The target was the inhibitor of vertebrate lysozyme from Methyloceanibacter superfactus.

Target sequence: MLAGETPPEWVTTFGATLDGPPTPTIPVPLDGETYTLGFTCKANDCEANQLYVLFAPQARDAWGMLASPEGISWLGRPNKRIQDAITDALRK

Starting minibinder: MSARELADEIVREVADEYREVGGDPEARQRIFHEVLRLLIDRGPDDERLSEAYAEAIAALRRMAQ

Structure prediction before any mutation:
Amino acid sequence: MLAGETPPEWVTTFGATLDGPPTPTIPVPLDGETYTLGFTCKANDCEANQLYVLFAPQARDAWGMLASPEGISWLGRPNKRIQDAITDALRK
Amino acid sequence: MSARELADEIVREVADEYREVGGDPEARQRIFHEVLRLLIDRGPDDERLSEAYAEAIAALRRMAQ
């Protein structure tokens, strides 16, 4: 769950619908635990707005990498280790 | 290599496939995903990755018009 400041609306809406893994996900081993990398995109503009979300076990935390026409944006303030976990999982 | 040069290289690699899939949104999404993967594989820093992705997507979207 994103905490602190108000997140963008579509990120908040996506978070509310993530009670379980929706579609194919990629396991990401990190620090002896298994994190989960999920994918979603913006309705009616999926080609241009793709979001990759890394979930900690039991959804304790989540971080996003937004790929959009403006470039790559990080959601949830992931540190470098979390950022690298996402990009490394996408390399395969 | 600059972000623009990197983007141009990636666009050249996927342009024929992108044209062939036409307006199929799922096929185009897969190609945009491939662009991201190819860029990550080249290993640019975060700023260059972001700029190259934006440039490549813009170029592909212009081709679709």

All structures and binding effects here were computed, not measured, and may be mistaken.

The first design made the binder swaps Gln29→Leu + His33→Gln + Pro44→Leu + Asp46→Asn. Gln29 had rested against target Glu47 and Gln50, His33 had hydrogen-bonded to target Tyr52, Asp46 had paired with target Lys80, and Pro44 had no lasting contact. By the model, this design was far more likely to bind, and it became the template for further swaps. Leu29 added target Phe39 and Cys46 to its neighbors, Gln33 kept the Tyr52 bond, and Asn46 met target Trp74 and hydrogen-bonded to Gln83. Binder Leu49 also reached target Ile72, and binder Tyr53 bonded to target Gln50. Better nonpolar packing plausibly helped, though no single swap could be credited.

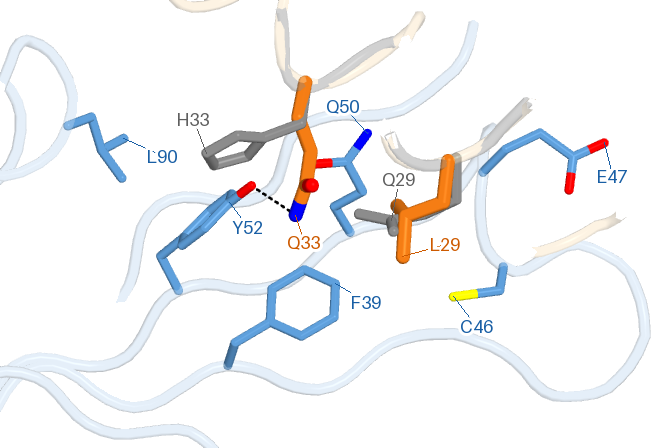
Gln29→Leu and His33→Gln, with old side chains gray, new ones orange, and target residues including Phe39, Cys46 and Tyr52 blue. Only one of the repeated predictions is pictured each time, with dashes for its possible hydrogen bonds; a bond that most other predictions lack is treated as absent in the text.

Next came Phe32→Met + Tyr53→Arg + Ala54→Ile + Arg61→Ile. On the target, Phe32 had covered Glu47 and Ala48, Tyr53 had touched Gln50, Ala67, Gly71 and Ile72, Ala54 had grazed the Pro69 loop, and Arg61 had paired with Asp45. Predicted binding became far less likely. The binder docked differently, with Ile61 against target Trp63, perhaps because two aromatic rings and a salt bridge had gone together.

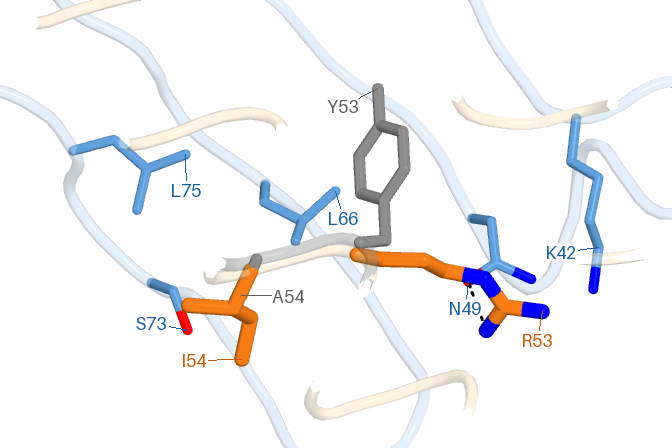
Tyr53→Arg and Ala54→Ile near target Asn49 and Leu66, with the template laid onto the new pose.

Pro25→Ser + Asp45→Ser changed two binder residues with no stable target contact. The model rated this design far less likely to bind and could not place it reliably. The contacts offered no explanation.

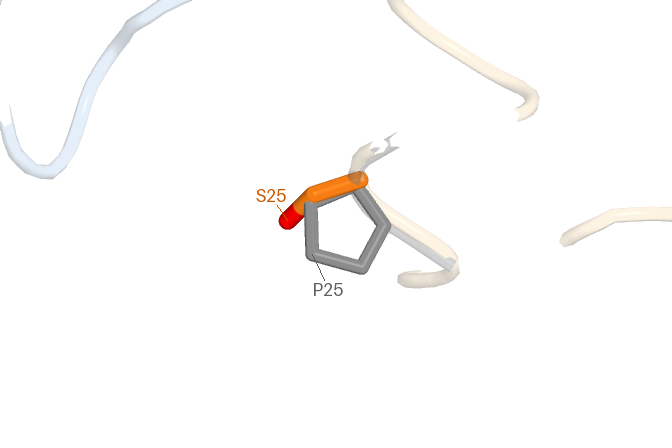
Pro25→Ser laid onto the template's pose, with no target residue close enough to draw.

Phe32→Val + Arg42→Tyr replaced the ring over target Glu47 and Ala48, plus an arginine without a steady partner. Binding was much less likely, by the model. No convincing pose emerged; the small, branched valine may have been a poor substitute for the ring.

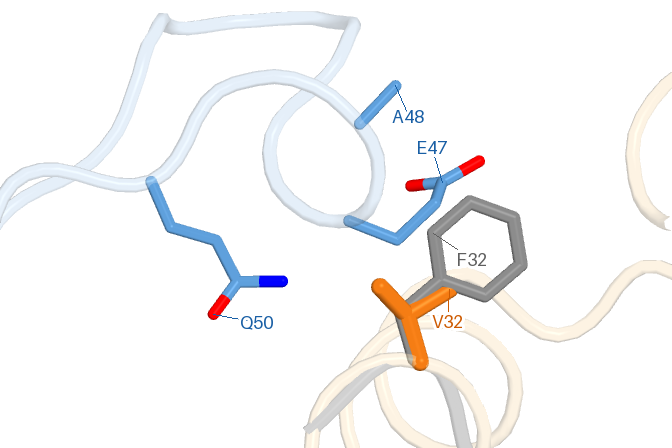
Phe32→Val laid onto the template's pose, beside target Glu47, Ala48 and Gln50.

Ile31→Val + Leu38→Arg altered two positions in the binder's second helix, neither in regular touch with the target. The model found the design more likely to bind, so both swaps joined the template. Neither new residue made a lasting target contact, which suggested an indirect benefit, perhaps through the binder's own packing or surface charge.

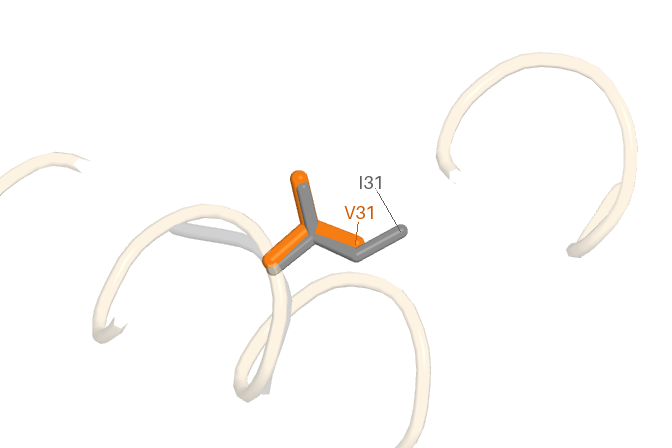
Ile31→Val, with no target residue within drawing range.

Arg28→Ala + Gln33→Ile + Leu36→Lys + Arg37→Val followed. Arg28 had formed a salt bridge with target Glu47, Gln33 had bonded to target Tyr52, Leu36 had sat on target Tyr52 and Met65, and Arg37 had lain against target Arg91. The modelled chance of binding fell sharply. The binder shifted, all four positions disengaged, and its Ile40 lost target Leu90 and Arg91. A charged lysine facing a largely nonpolar patch was one plausible cause.

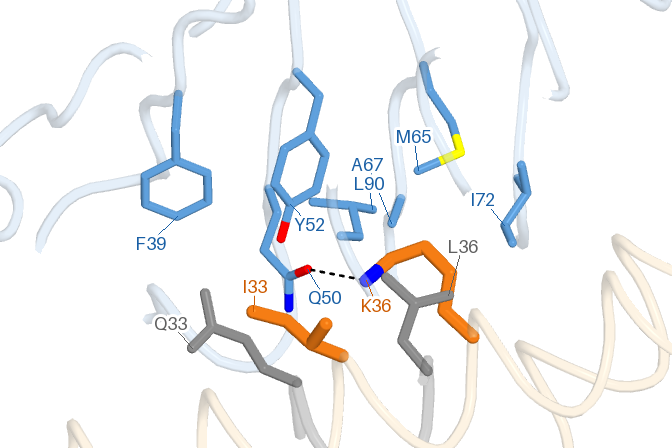
Leu36→Lys and Gln33→Ile, with target residues including Tyr52 and Met65.

In Ile40→Tyr + Asp41→Ser, the isoleucine had nestled against target Thr87, Leu90 and Arg91, and the aspartate had paired with that arginine. This design was far less likely to bind, by the model. Tyr40 kept a backbone hydrogen bond to Arg91 but packed only against Thr87, while Ser41 scarcely reached Arg91. The ring probably fitted this target helix poorly, and serine could not supply the charge.

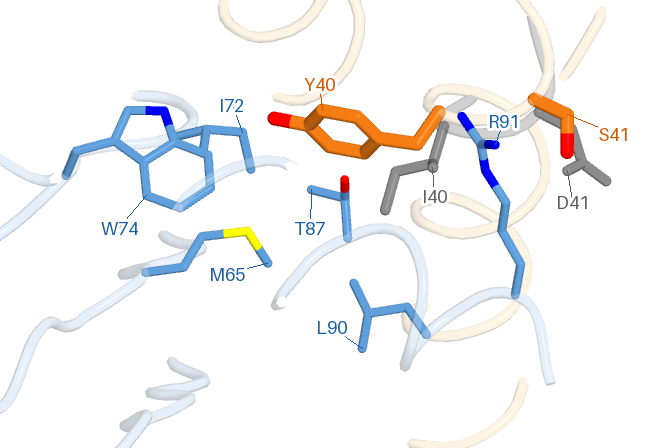
Ile40→Tyr and Asp41→Ser beside target Thr87, Leu90 and Arg91.

Asn46→Asp + Ser50→Glu + Ala54→Asn + Ala56→Val reworked the binder's third helix. Asn46 had engaged target Trp74 and Gln83, Ser50 had bonded to target Ile72's backbone, Ala54 had skimmed the neighboring loop, and Ala56 had no steady partner. The model judged binding far less likely. In a different pose, Glu50 met target Leu75 and Gly76. The two added acids may have suited the original site poorly.

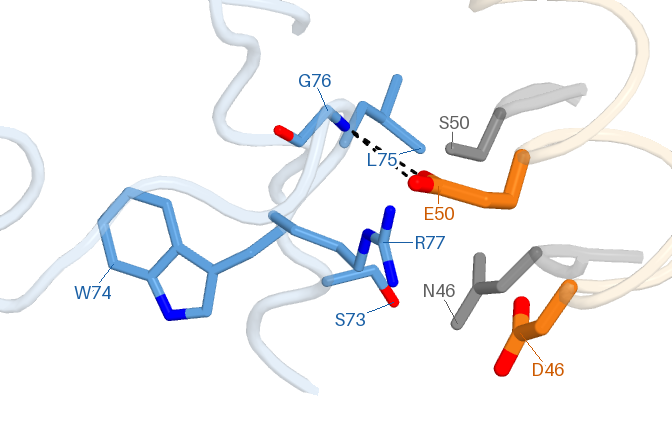
Ser50→Glu and Asn46→Asp near target Ser73, Leu75 and Gly76, with the template laid onto the new pose.

Leu29→Val + Arg61→Ala shortened the leucine lying among target Phe39, Cys46, Glu47 and Gln50, and the arginine paired with target Asp45. Binding came out much less likely in the model. Val29 reached only Cys46 and Glu47, and the salt bridge vanished. Binder Leu36 also lost target Met65, and binder Tyr53 its bond to target Gln50. Lost reach at either swapped position could have been responsible.

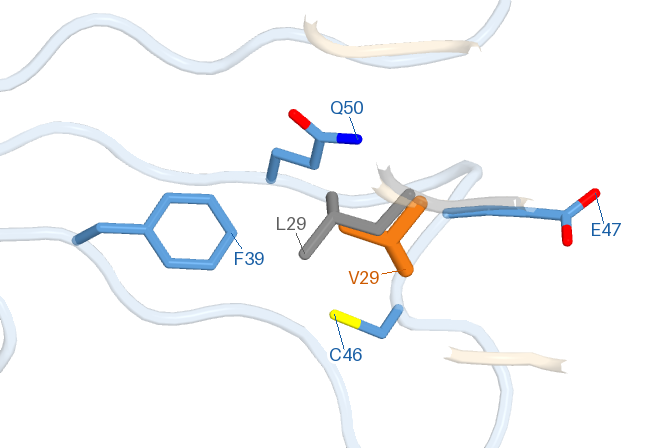
Leu29→Val among target Phe39, Cys46, Glu47 and Gln50.

Leu29→Phe + Phe32→Ile enlarged that same leucine and removed the ring over target Glu47 and Ala48. The design was predicted to be far less likely to bind. Phe29 kept leucine's partners, but Ile32 lost Ala48, and binder Leu36, Leu49 and Tyr53 lost their links to target Met65, Ile72 and Gln50, respectively. Redistributing bulk seemed to disturb the seating of both helices.

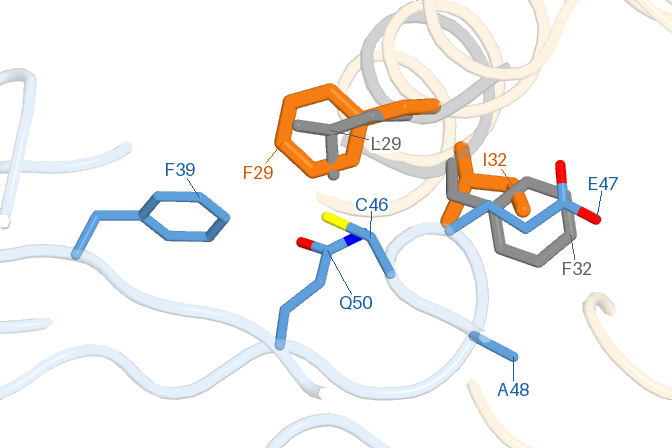
Leu29→Phe and Phe32→Ile near target Phe39, Glu47 and Ala48.

Leu29→Thr + Ser50→Arg changed the leucine beside target Phe39 and the serine bonded to target Ile72. By the model, binding was far less likely. Arg50 preserved the backbone bond, but Thr29 held only target Glu47, and the Met65 packing and Gln50 bond on the target were lost again. Threonine's new hydrogen bond to the Glu47 backbone apparently did not replace leucine's broader packing.

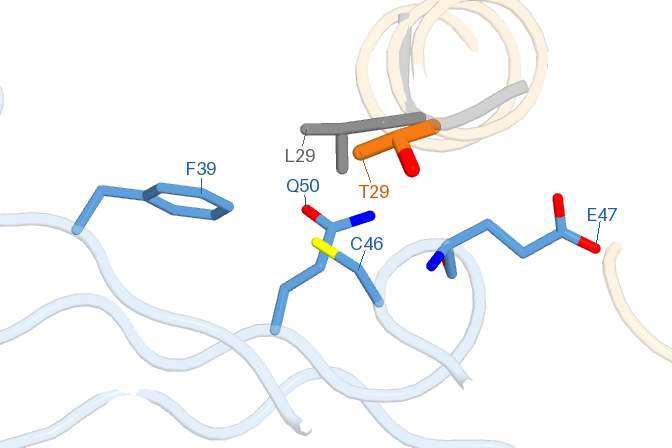
Leu29→Thr with target Phe39, Cys46, Glu47 and Gln50.

Arg28→Ala + Leu29→Gln + Phe32→Tyr + Tyr53→Phe altered the binder's cluster around target Glu47 and the tyrosine bonded to target Gln50. The predicted likelihood of binding dropped steeply. The binder moved to a surface around target Phe55, Ala62 and Trp63, possibly because several neighboring anchors had changed at once.

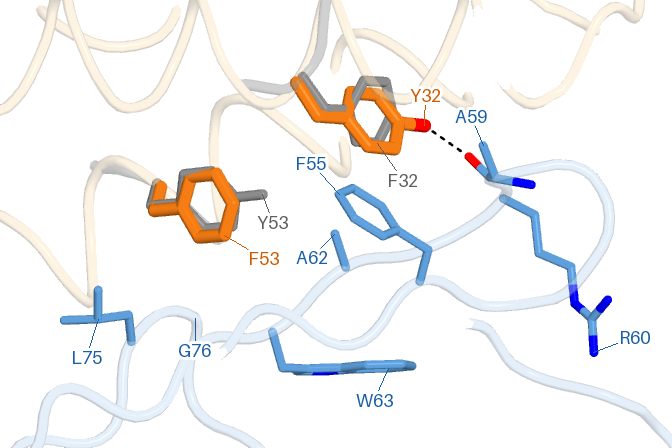
Tyr53→Phe and Phe32→Tyr near target Phe55, Ala62 and Trp63, with the template laid onto the new pose.

With Ala54→His + Arg61→Lys, the outgoing residues had brushed the target's Pro69 loop and paired with its Asp45, respectively. The model made this design less likely to bind. His54 bonded to target Pro69's backbone and leaned on Glu70, but Lys61 hardly reached Asp45, and binder Leu49 left target Ile72. The new loop contacts may not have repaid the lost salt bridge.

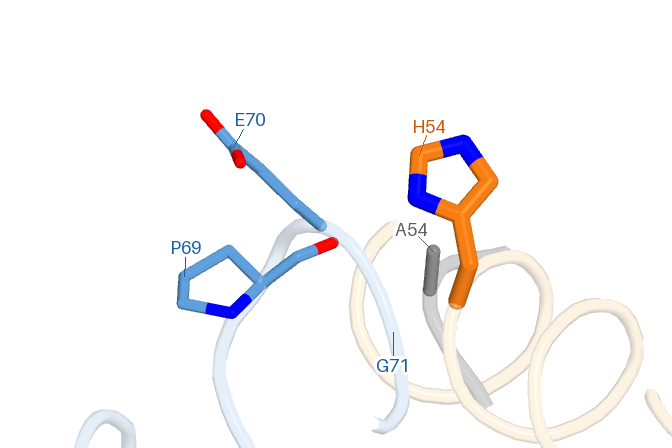
Ala54→His beside target Pro69, Glu70 and Gly71.

Arg28→Lys + Asn46→Trp replaced the salt-bridge partner of target Glu47 and the asparagine at target Trp74 and Gln83. Binding was far less likely, according to the model, which found no dependable pose. Lysine's shorter reach or tryptophan's bulk might have contributed.

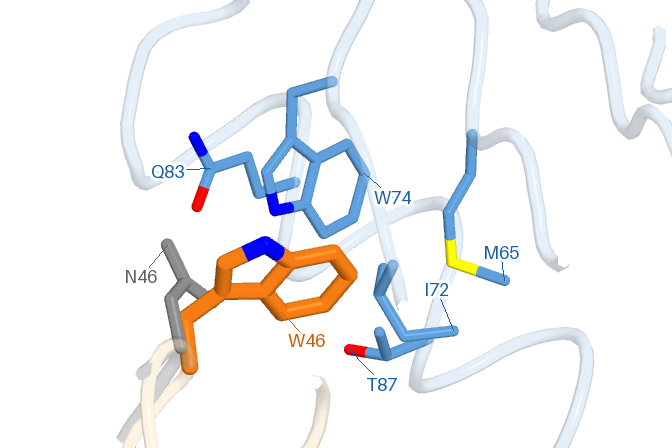
Asn46→Trp laid onto the template's pose, near target Ile72, Trp74 and Gln83.

Ser50→Glu + Tyr53→His changed two residues resting on target Ile72, one bonded to its backbone and the other to target Gln50. The model put this design's chance of binding far below the template's. His53 found backbone bonds at target Ser68 and Gly71, but both original bonds disappeared, and binder Leu36 left target Met65. The helix seemed to have traded established contacts for less useful ones on the loop.

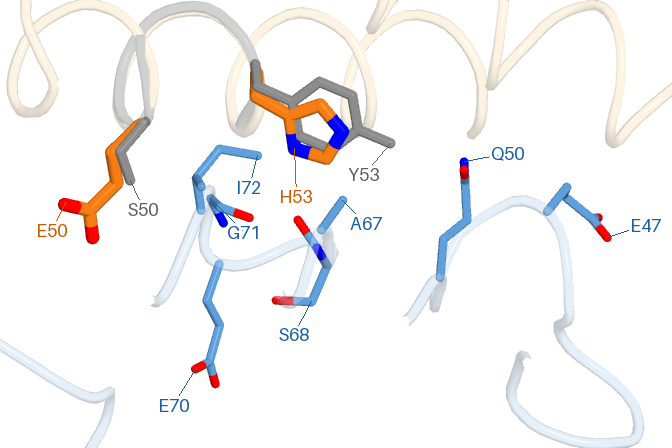
Tyr53→His and Ser50→Glu near target Gln50, Ser68, Gly71 and Ile72.

Asp41→Glu + Tyr53→Leu lengthened the acid paired with target Arg91 and replaced the ring spanning target Gln50 and Ile72. The design was much less likely to bind, by the model. The pose slid, Glu41 only grazed Arg91, and Leu53 retained just target Ala67 and Ile72. Matching charge or nonpolar character was apparently not enough without matching shape.

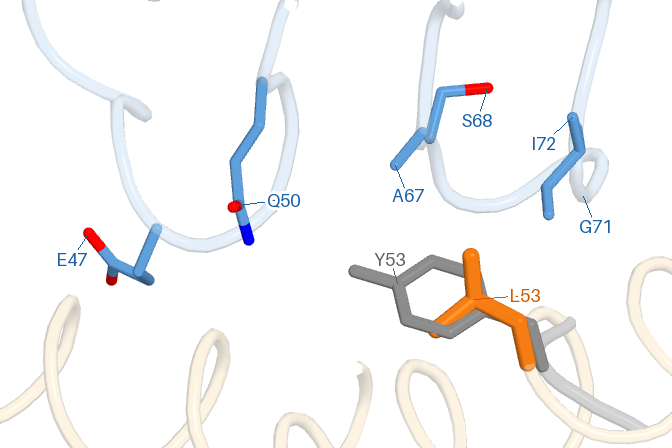
Tyr53→Leu near target Gln50, Ala67 and Ile72.

In Arg37→Gln + Ser50→Pro, the arginine had lain along target Arg91 and the serine had bonded to target Ile72. Modelled binding became far less likely. New links formed to target Lys92 and Asp84, but Pro50 lacked serine's hydrogen bond, and binder Arg28 lost its salt bridge to target Glu47. Proline, which cannot donate a hydrogen bond, may also have strained the helix.

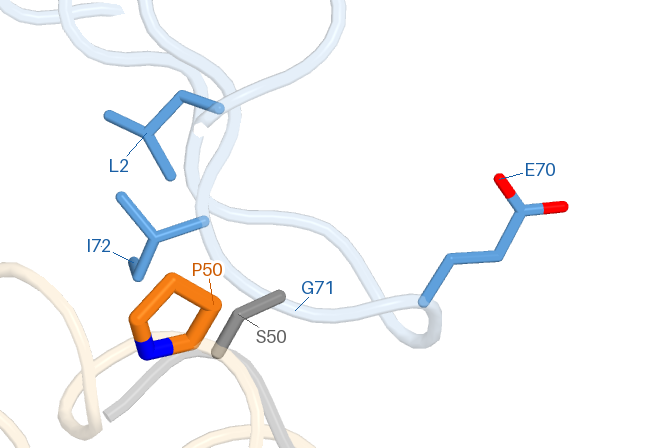
Ser50→Pro near target Glu70, Gly71 and Ile72.

Arg37→Asp + Asn46→Phe replaced the same arginine beside target Arg91 and the asparagine touching target Trp74 and Gln83. The model considered binding less likely. Asp37 turned to target Lys92, and Phe46 lay against target Ile72 and Trp74 without the Gln83 bond. Binder Leu36 lost target Met65, and binder Ile40 its bond to target Arg91; these losses probably outweighed the added packing.

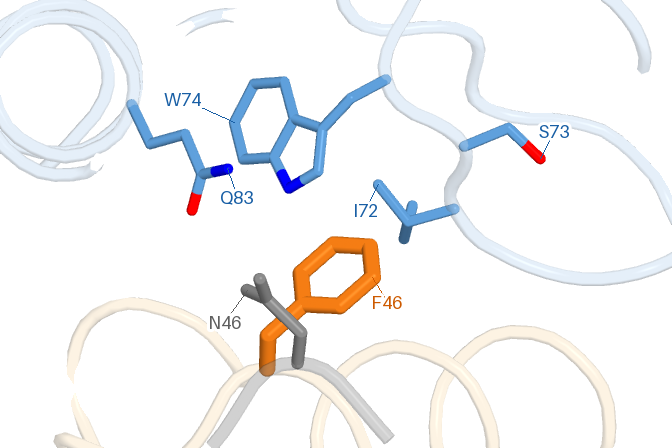
Asn46→Phe with target Ile72, Ser73, Trp74 and Gln83.

Gln33→Asn + Leu36→Glu + Arg37→Ser + Ile57→Val changed residues that had touched target Tyr52, Met65, Arg91 and, faintly, Pro69. By the model, the design was far less likely to bind, and its placement was uncertain. As with lysine earlier, a charge at binder position 36 may have been unwelcome, though neither swap was tested alone.

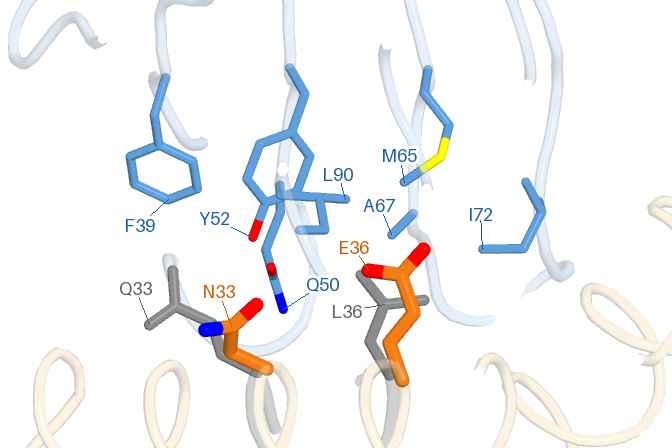
Leu36→Glu and Gln33→Asn laid onto the template's pose, near target Tyr52 and Met65.

The best design overall was the fifth, carrying Gln29→Leu + Ile31→Val + His33→Gln + Leu38→Arg + Pro44→Leu + Asp46→Asn. The model placed it confidently and found it far more likely to bind than the starting minibinder.

Final sequence: MSARELADEIVREVADEYREVGGDPEARLRVFQEVLRRLIDRGLDNERLSEAYAEAIAALRRMAQ

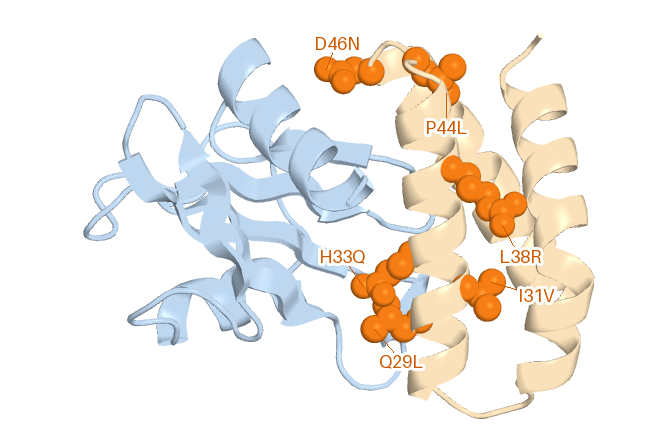
The final complex, with the target pale blue, the binder pale orange, and side chains that differ from the start as orange spheres.

The predictions favored two binder helices with a nonpolar center and closely fitted polar partners around it. On the second helix, that meant leucine at 29 against target Phe39 and Cys46, phenylalanine at 32 over target Glu47 and Ala48, leucine at 36 on target Tyr52 and Met65, and isoleucine at 40 against target Thr87, Leu90 and Arg91. Neutral hydrogen-bonding side chains were favored at binder Gln33, Asn46, Ser50 and Tyr53, meeting target Tyr52, Gln83, the Ile72 backbone and Gln50, respectively. Binder Leu49 added packing on target Ile72, and binder Arg37 on target Arg91. Salt bridges from binder Arg28, Asp41 and Arg61 to target Glu47, Arg91 and Asp45 completed the interface.

The predictions disfavored designs that resized binder Leu29 or Ile40, replaced Phe32 or Tyr53, charged position 36, put an aromatic ring at 46, or placed proline or a long charged residue at 50. Designs with charge-preserving swaps at the salt bridges also fell behind, and new contacts often came with the loss of the one between binder Leu36 and target Met65. Since swaps always came in groups, each preference remained an inference, and even residues without target contacts moved predicted binding in both directions.